Designing a minibinder against a peptidoglycan-associated lipoprotein

A helical tyrosine, flanked by loops and charged side chains, marks this site on the peptidoglycan-associated lipoprotein of Pasteurella multocida. A 94-residue minibinder meets it with its first and third helices. All structures and outcomes here are computed predictions, and real binding may differ.

Target sequence: CGSSKKDESAGQMFGGYSVQDLQQRYNTVYFGFDKYNIEGEYVQILDAHAAFLNATPATKVVVEGNTDERGTPEYNIALGQRRADAVKHYLSAKGVQAGQVSTVSYGEEKPAVLGHDEAAYSKNRRAVLAY

Starting binder: MTVDEFMFYLVNRSFRRKGKEIRNAIIEGYEKGISQEDVLDKIYEELAEEYREEIEEIMKELGVSEEEIRDAFKEKFEPLADYLIRKYKERLAQ

Every mutation is in the binder, and each round builds on the best design so far. Mutations carry forward only when they improve on it.

Round 1 makes Phe8→Asn, Phe15→Tyr and Arg16→Lys in helix 1, and Lys76→Pro in helix 3. Phe8 lies against the target's Phe33, Asp34, Arg70, Gly71 and Tyr75, while the other three meet its Glu74, Thr72 and Asp34, respectively. The variant underperforms badly in silico and has no reliable pose. Losing a well-packed ring and putting proline in a helix are both plausible causes.

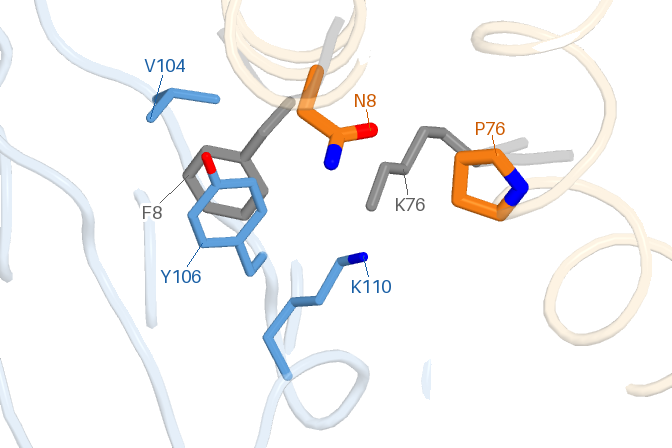
Phe8→Asn and Lys76→Pro near target Val104, Tyr106 and Lys110, with the old binder overlaid on the new pose; old side chains are gray, new ones orange and target residues blue. Dashes in these pictures mark polar contacts in a single prediction; the text follows the consensus of the predictions, so the two can differ.

Round 2 tries Phe8→Arg, Val11→Phe, Arg16→Ser and Lys76→Glu, revisiting three of those positions and adding Val11, which touches target Tyr75. This too falls far behind the start, and the binder cannot be placed with confidence. Repulsion may contribute, since Arg8 would face target Arg70 and Glu76 would face target Asp34.

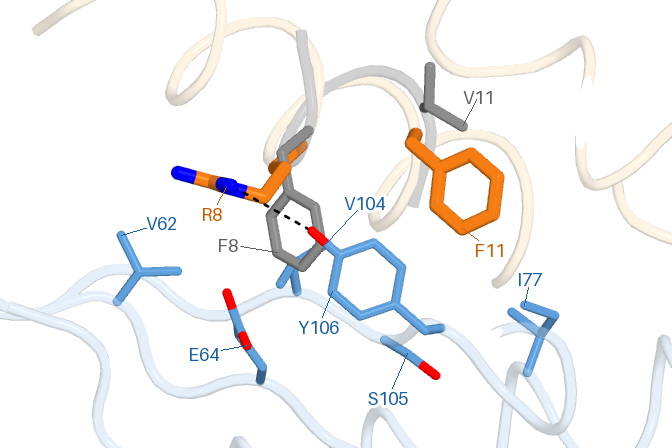
Phe8→Arg and Val11→Phe, with the binders overlaid, near target Val62, Glu64, Ile77 and Tyr106.

Round 3 combines Val11→Phe and Phe15→Tyr, at the contacts with target Tyr75 and Glu74, with Gln36→Leu and Met59→Arg in helix 2, off the interface. In silico, it comes out about level, so the start stays. Tyr15 hydrogen-bonds to Glu74, but binder Glu78 loses its salt bridge to target Arg82, so gains and losses may cancel.

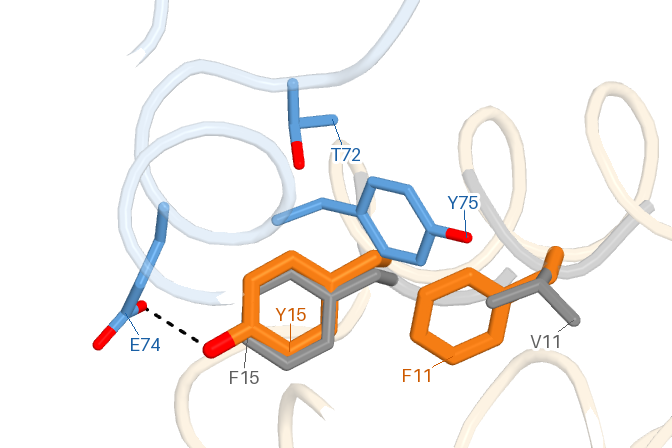
Phe15→Tyr and Val11→Phe beside target Thr72, Glu74 and Tyr75.

Round 4 pairs Asn12→His with Leu84→Ile. Asn12 sits against target Gly71, Thr72 and Tyr75 and hydrogen-bonds to the threonine's backbone and side chain, while Leu84 makes no lasting contact. The pair underperforms by a wide margin. No dependable pose emerges to explain why, though the interface position is the likelier suspect.

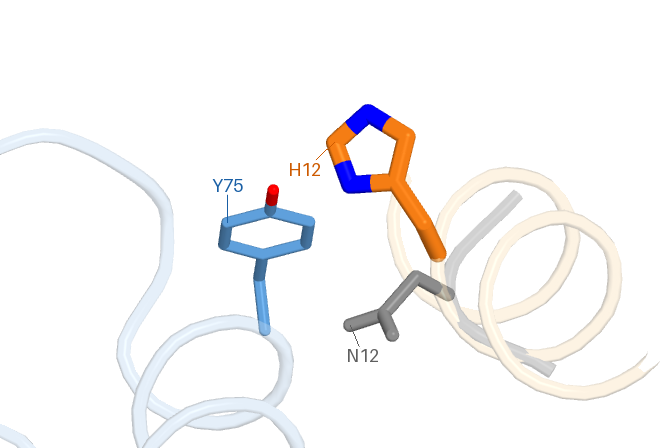
Asn12→His, with the binders overlaid, near target Tyr75.

Round 5 makes Val11→Phe, against target Tyr75, with Glu53→Asp and Glu57→Arg, away from the target in helix 2. The design underperforms the start. Phe11 keeps the tyrosine contact and some packing is gained elsewhere, so the contacts do not explain the decline.

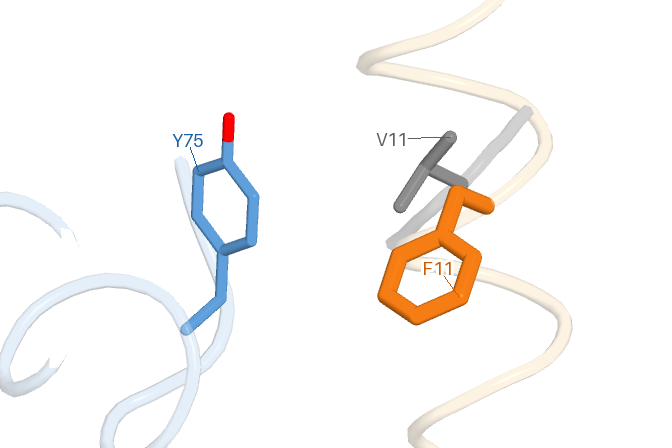
Val11→Phe beside target Tyr75.

Round 6 brings Lys76→Arg and Leu84→Ile. Only Lys76 touches the target, forming a salt bridge with its Asp34 close to the like charge of its Lys35. This design outperforms the start in silico, and both mutations are kept. Arg76 retains the bridge and adds a backbone hydrogen bond to target Tyr75, while binder Pro79 and Leu80 now reach target Tyr36 and Tyr75, respectively. Helix 3 seems better seated, though neither mutation can be credited alone.

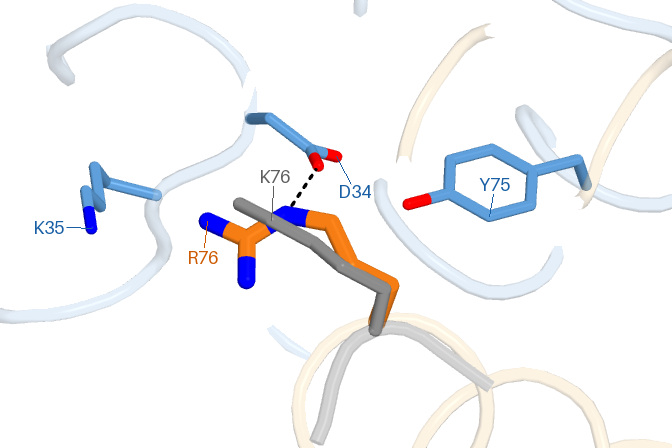
Lys76→Arg with target Asp34, Lys35 and Tyr75.

Round 7 introduces Phe8→Trp, Arg16→Lys and Pro79→Ile. Phe8 occupies the patch around target Phe33, Arg16 leans on target Thr72, and Pro79 touches target Tyr36 and Arg82. The trio outperforms round 6 and becomes the best design so far. Trp8 meets the same residues with a larger ring, Lys16 only grazes Thr72, and Ile79 adds contacts with target Ala78 and Leu79. Fuller hydrophobic packing from both helices is the likely benefit.

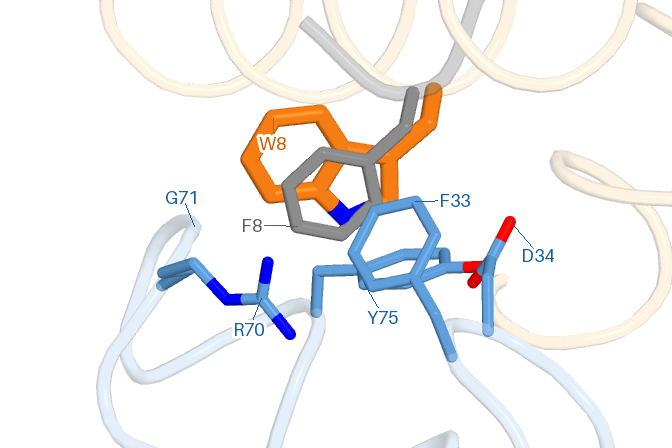
Phe8→Trp among target Phe33, Asp34, Arg70, Gly71 and Tyr75.

Round 8 makes Asn12→His, at the hydrogen bonds to target Thr72, plus Met59→Arg, Ile85→Ala and Leu92→Lys outside the interface. In silico, it underperforms round 7. His12 preserves the asparagine's packing and hydrogen bonds, while binder Arg86 loses a hydrogen bond to target Thr103. Which mutation is responsible is unclear.

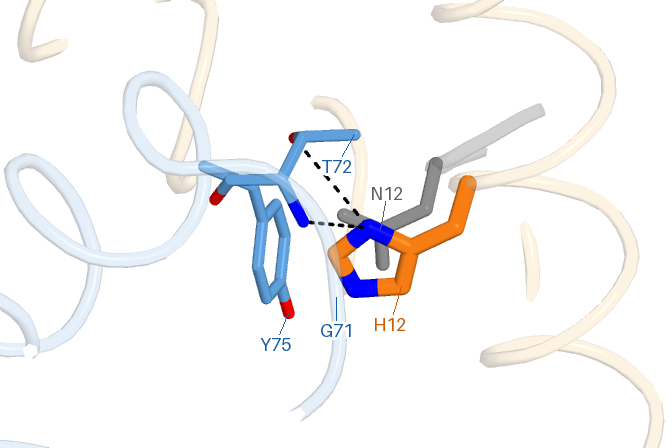
Asn12→His with target Gly71, Thr72 and Tyr75.

Round 9 couples Asn12→His with Phe15→Tyr, neighbours that face target Thr72 and Glu74. The result again underperforms. Both new residues keep their partners, but the tyrosine gains no hydrogen bond to the target, and binder Ile79 slips off target Leu79, which may be part of the cost.

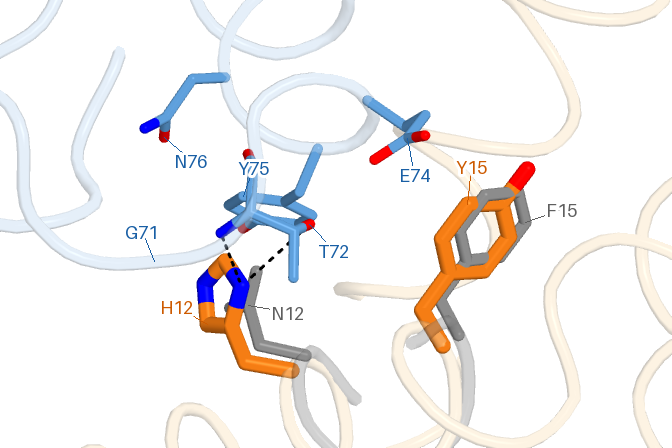
Asn12→His and Phe15→Tyr near target Gly71, Thr72, Glu74 and Tyr75.

Round 10 tests Val11→Phe and Phe15→Tyr, facing target Tyr75 and Glu74, with Arg91→Lys, which has no stable partner. It underperforms heavily in silico. The new rings keep those contacts, but binder Asp4 loses its salt bridge to target Lys35, Trp8 leaves target Asp34, and Asn12 drops a hydrogen bond to target Thr72. Added bulk may shift helix 1 in this background, although round 3 tolerates the same two rings.

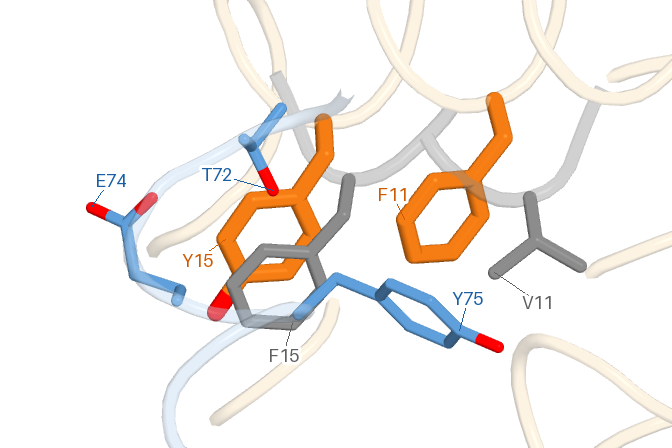
Val11→Phe and Phe15→Tyr with target Thr72, Glu74 and Tyr75.

Round 11 joins Val11→Phe and Asn12→His, where both old residues touch target Tyr75, with Asn24→Lys and Arg91→Lys off the interface. The combination outperforms round 7, and all four mutations carry forward. Both rings rest on Tyr75, His12 keeps the hydrogen bonds to target Thr72, and binder Phe15 and Lys16 close onto that threonine. Neither Phe11 nor His12 appears in an improved design without the other, so they may fit best as a pair, though the lysines could contribute.

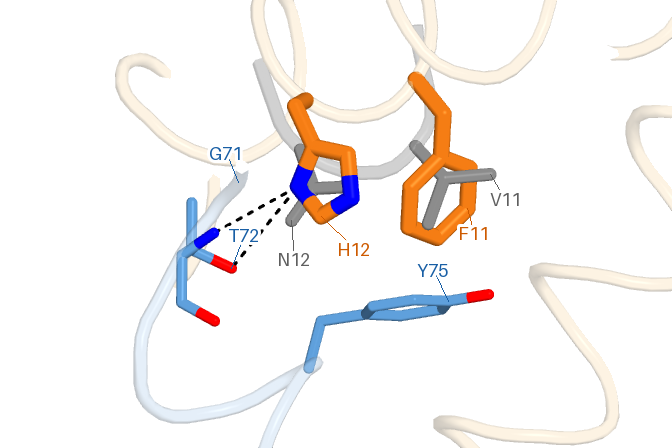
Asn12→His and Val11→Phe with target Gly71, Thr72 and Tyr75.

Round 12 makes Trp8→Phe, His12→Asn, Phe15→Tyr and Gly19→Ala. The first three cover the target from Phe33 across to Thr72 and Glu74, while Gly19 has no regular contact. This set underperforms round 11. Phe8 and Asn12 make much the same contacts as at the start, but Phe11 leaves target Tyr75 and binder Arg23 loses its salt bridge to target Glu74. That fits the idea that Phe11 depends on His12.

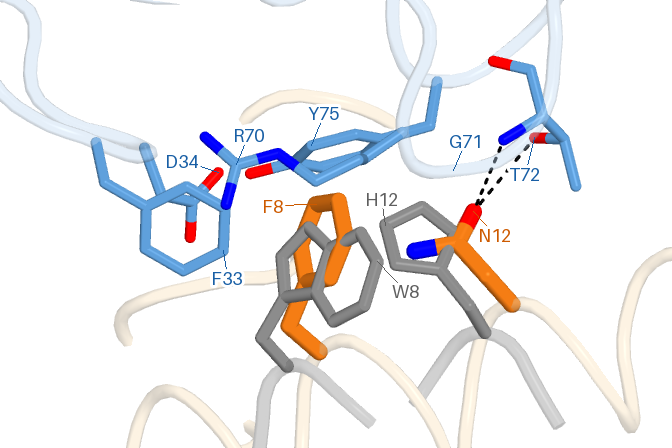
Trp8→Phe and His12→Asn near target Phe33, Arg70, Thr72 and Tyr75.

Round 13 tries Trp8→Asn, His12→Asn, Ser14→Phe and Arg76→Pro. Trp8 and His12 lie on the target's loops, Arg76 meets its Asp34 and Tyr75, and Ser14 is off the interface. In silico, the variant trails far behind. Asn8 hydrogen-bonds to Asp34 and Tyr75 but no longer covers target Arg70 and Gly71, and the salt bridges from binder positions 4 and 76 disappear. The new polar contacts apparently cannot make up for those losses.

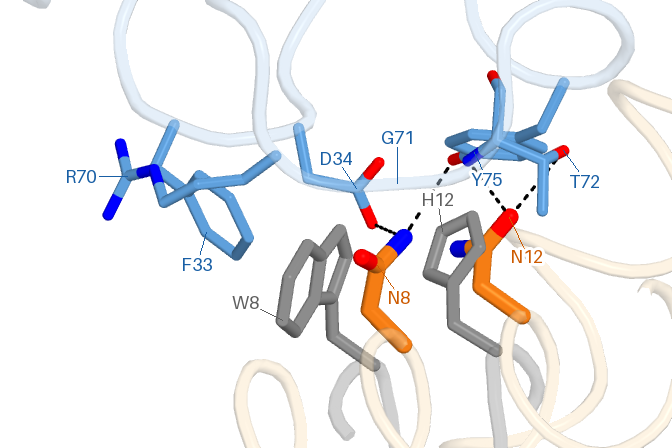
His12→Asn and Trp8→Asn near target Phe33, Asp34, Thr72 and Tyr75.

Round 14 makes Trp8→Asp and His12→Ser, replacing the rings on target Phe33 and Thr72. The pair underperforms severely. Asp8 finds a hydrogen bond to the backbone of target Gly71 but brings negative charge beside target Asp34, and Ser12 hardly reaches the loop. Repulsion and lost contact probably act together.

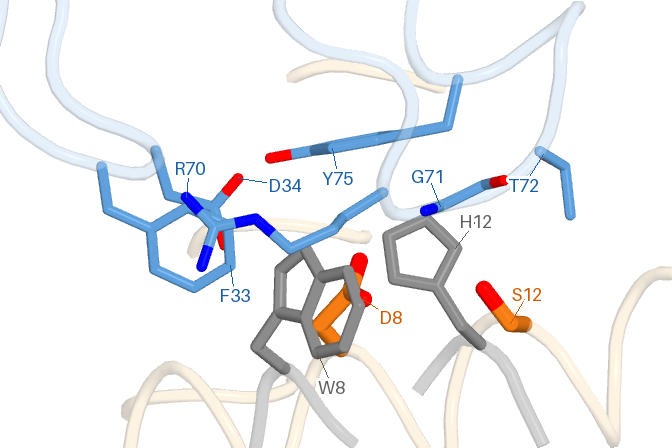
Trp8→Asp and His12→Ser near target Phe33, Asp34, Gly71 and Thr72.

Round 15 changes helix 3 with Ile79→Glu and Arg86→Ser. Ile79 nestles among target Tyr36, Tyr75, Ala78 and Leu79, while Arg86 lies along target Gln81 and pairs with target Asp85. The design greatly underperforms in silico, with no trustworthy pose. Putting a charge in a hydrophobic patch while removing a salt bridge would account for that.

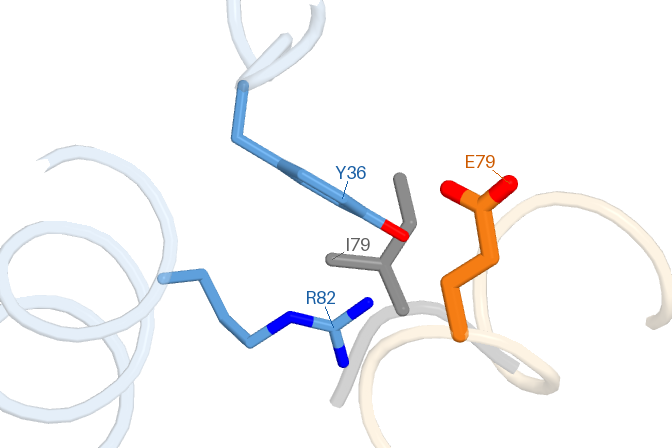
Ile79→Glu, with the binders overlaid, near target Tyr36 and Arg82.

Round 16 combines Asp4→Trp, at the salt bridge to target Lys35, with Ile79→Pro in that same hydrophobic patch. It falls well short of round 11, and its placement is uncertain. Earlier designs dock with Pro79, so the change at position 4 may be compounding the loss of isoleucine packing.

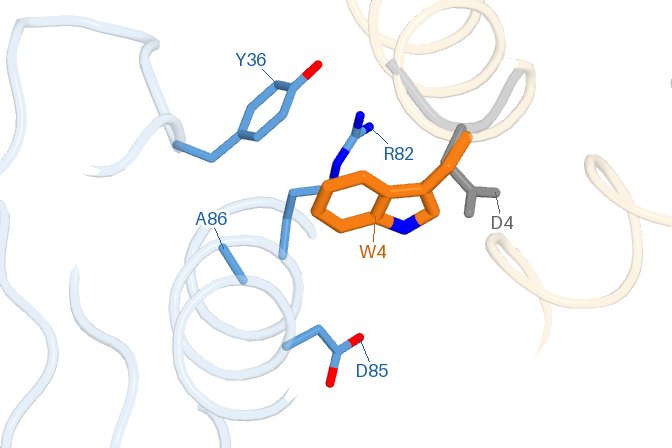
Asp4→Trp, with the binders overlaid, near target Tyr36, Arg82, Asp85 and Ala86.

Round 17 makes Glu5→Tyr and Ile79→Phe. Glu5 just brushes target Phe33, and Ile79 fills the patch beside target Tyr36. In silico, this underperforms sharply. Tyr5 rests on Phe33 and Phe79 extends to target Arg82, yet binder His12 loses its hydrogen bonds to target Thr72. The larger rings may lever helix 1 out of position.

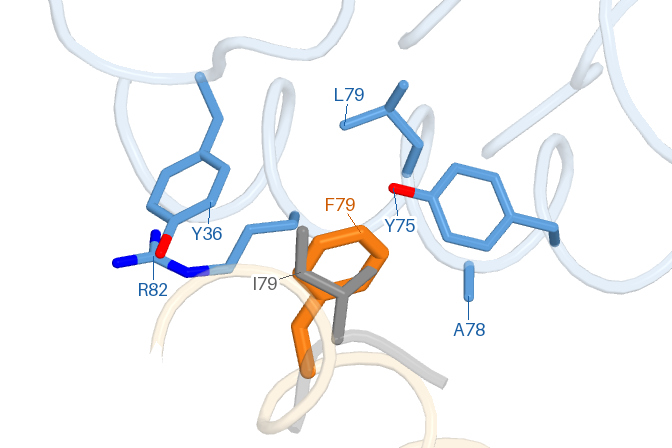
Ile79→Phe among target Tyr36, Tyr75, Ala78, Leu79 and Arg82.

Round 18 tests Trp8→Arg and His12→Trp, both on the target's loops, with Glu78→Tyr, where the binder backbone hydrogen-bonds to target Arg82. The variant underperforms by a large margin and finds no convincing pose. Arg8 may again be repelled by target Arg70, and tryptophan may be too large for position 12.

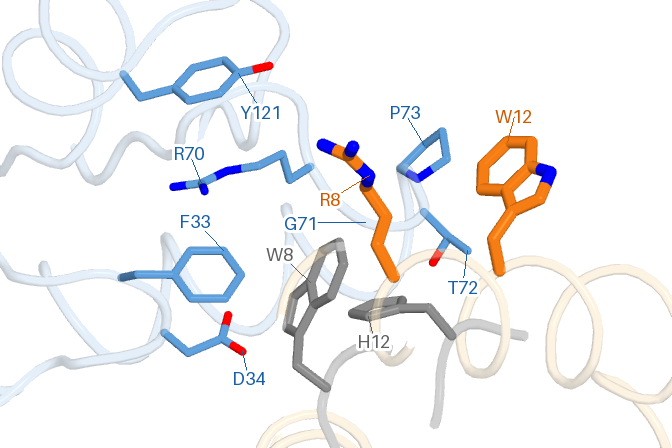
His12→Trp and Trp8→Arg near target Phe33, Asp34, Arg70 and Thr72.

The best design overall comes from round 11, and it far outperforms the start in silico, with a confidently predicted interface. It carries Phe8→Trp, Val11→Phe, Asn12→His, Arg16→Lys, Asn24→Lys, Lys76→Arg, Pro79→Ile, Leu84→Ile and Arg91→Lys.

Final binder: MTVDEFMWYLFHRSFKRKGKEIRKAIIEGYEKGISQEDVLDKIYEELAEEYREEIEEIMKELGVSEEEIRDAFKERFEILADYIIRKYKEKLAQ

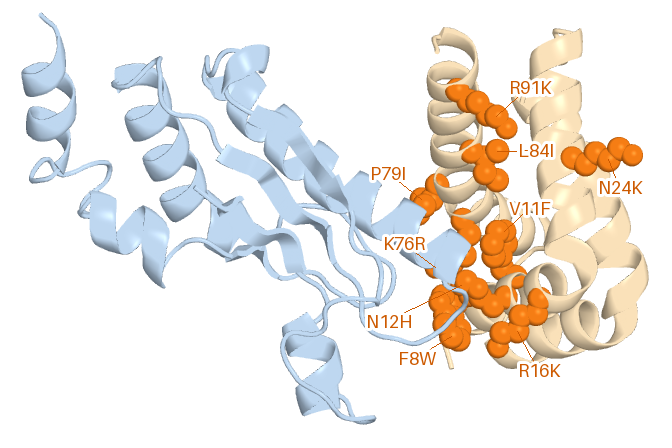
The final complex, with the target pale blue, the binder pale orange and side chains that differ from the start as orange spheres.

The predictions favor a binder that surrounds target Tyr75 from both helices. On helix 1, that means a large aromatic at position 8 against the target's Phe33 and Arg70 loops, and a medium-sized side chain at 12 that hydrogen-bonds to target Thr72, best as histidine alongside Phe11. On helix 3, they favor a branched hydrophobic residue such as isoleucine at 79, with Leu80 and Tyr83 lying along the target helix. Salt bridges line the rim, joining binder Asp4, Arg23, Arg76, Asp82 and Arg86 to target Lys35, Glu74, Asp34, Arg82 and Asp85, respectively.

They disfavor small polar or charged residues at 8, serine or tryptophan at 12, glutamate or phenylalanine at 79, and removal of those salt bridges, and tyrosine at 15 never features in an improvement. These preferences are inferred from grouped mutations, and positions 11 and 12 suggest that neighbouring side chains are best judged together.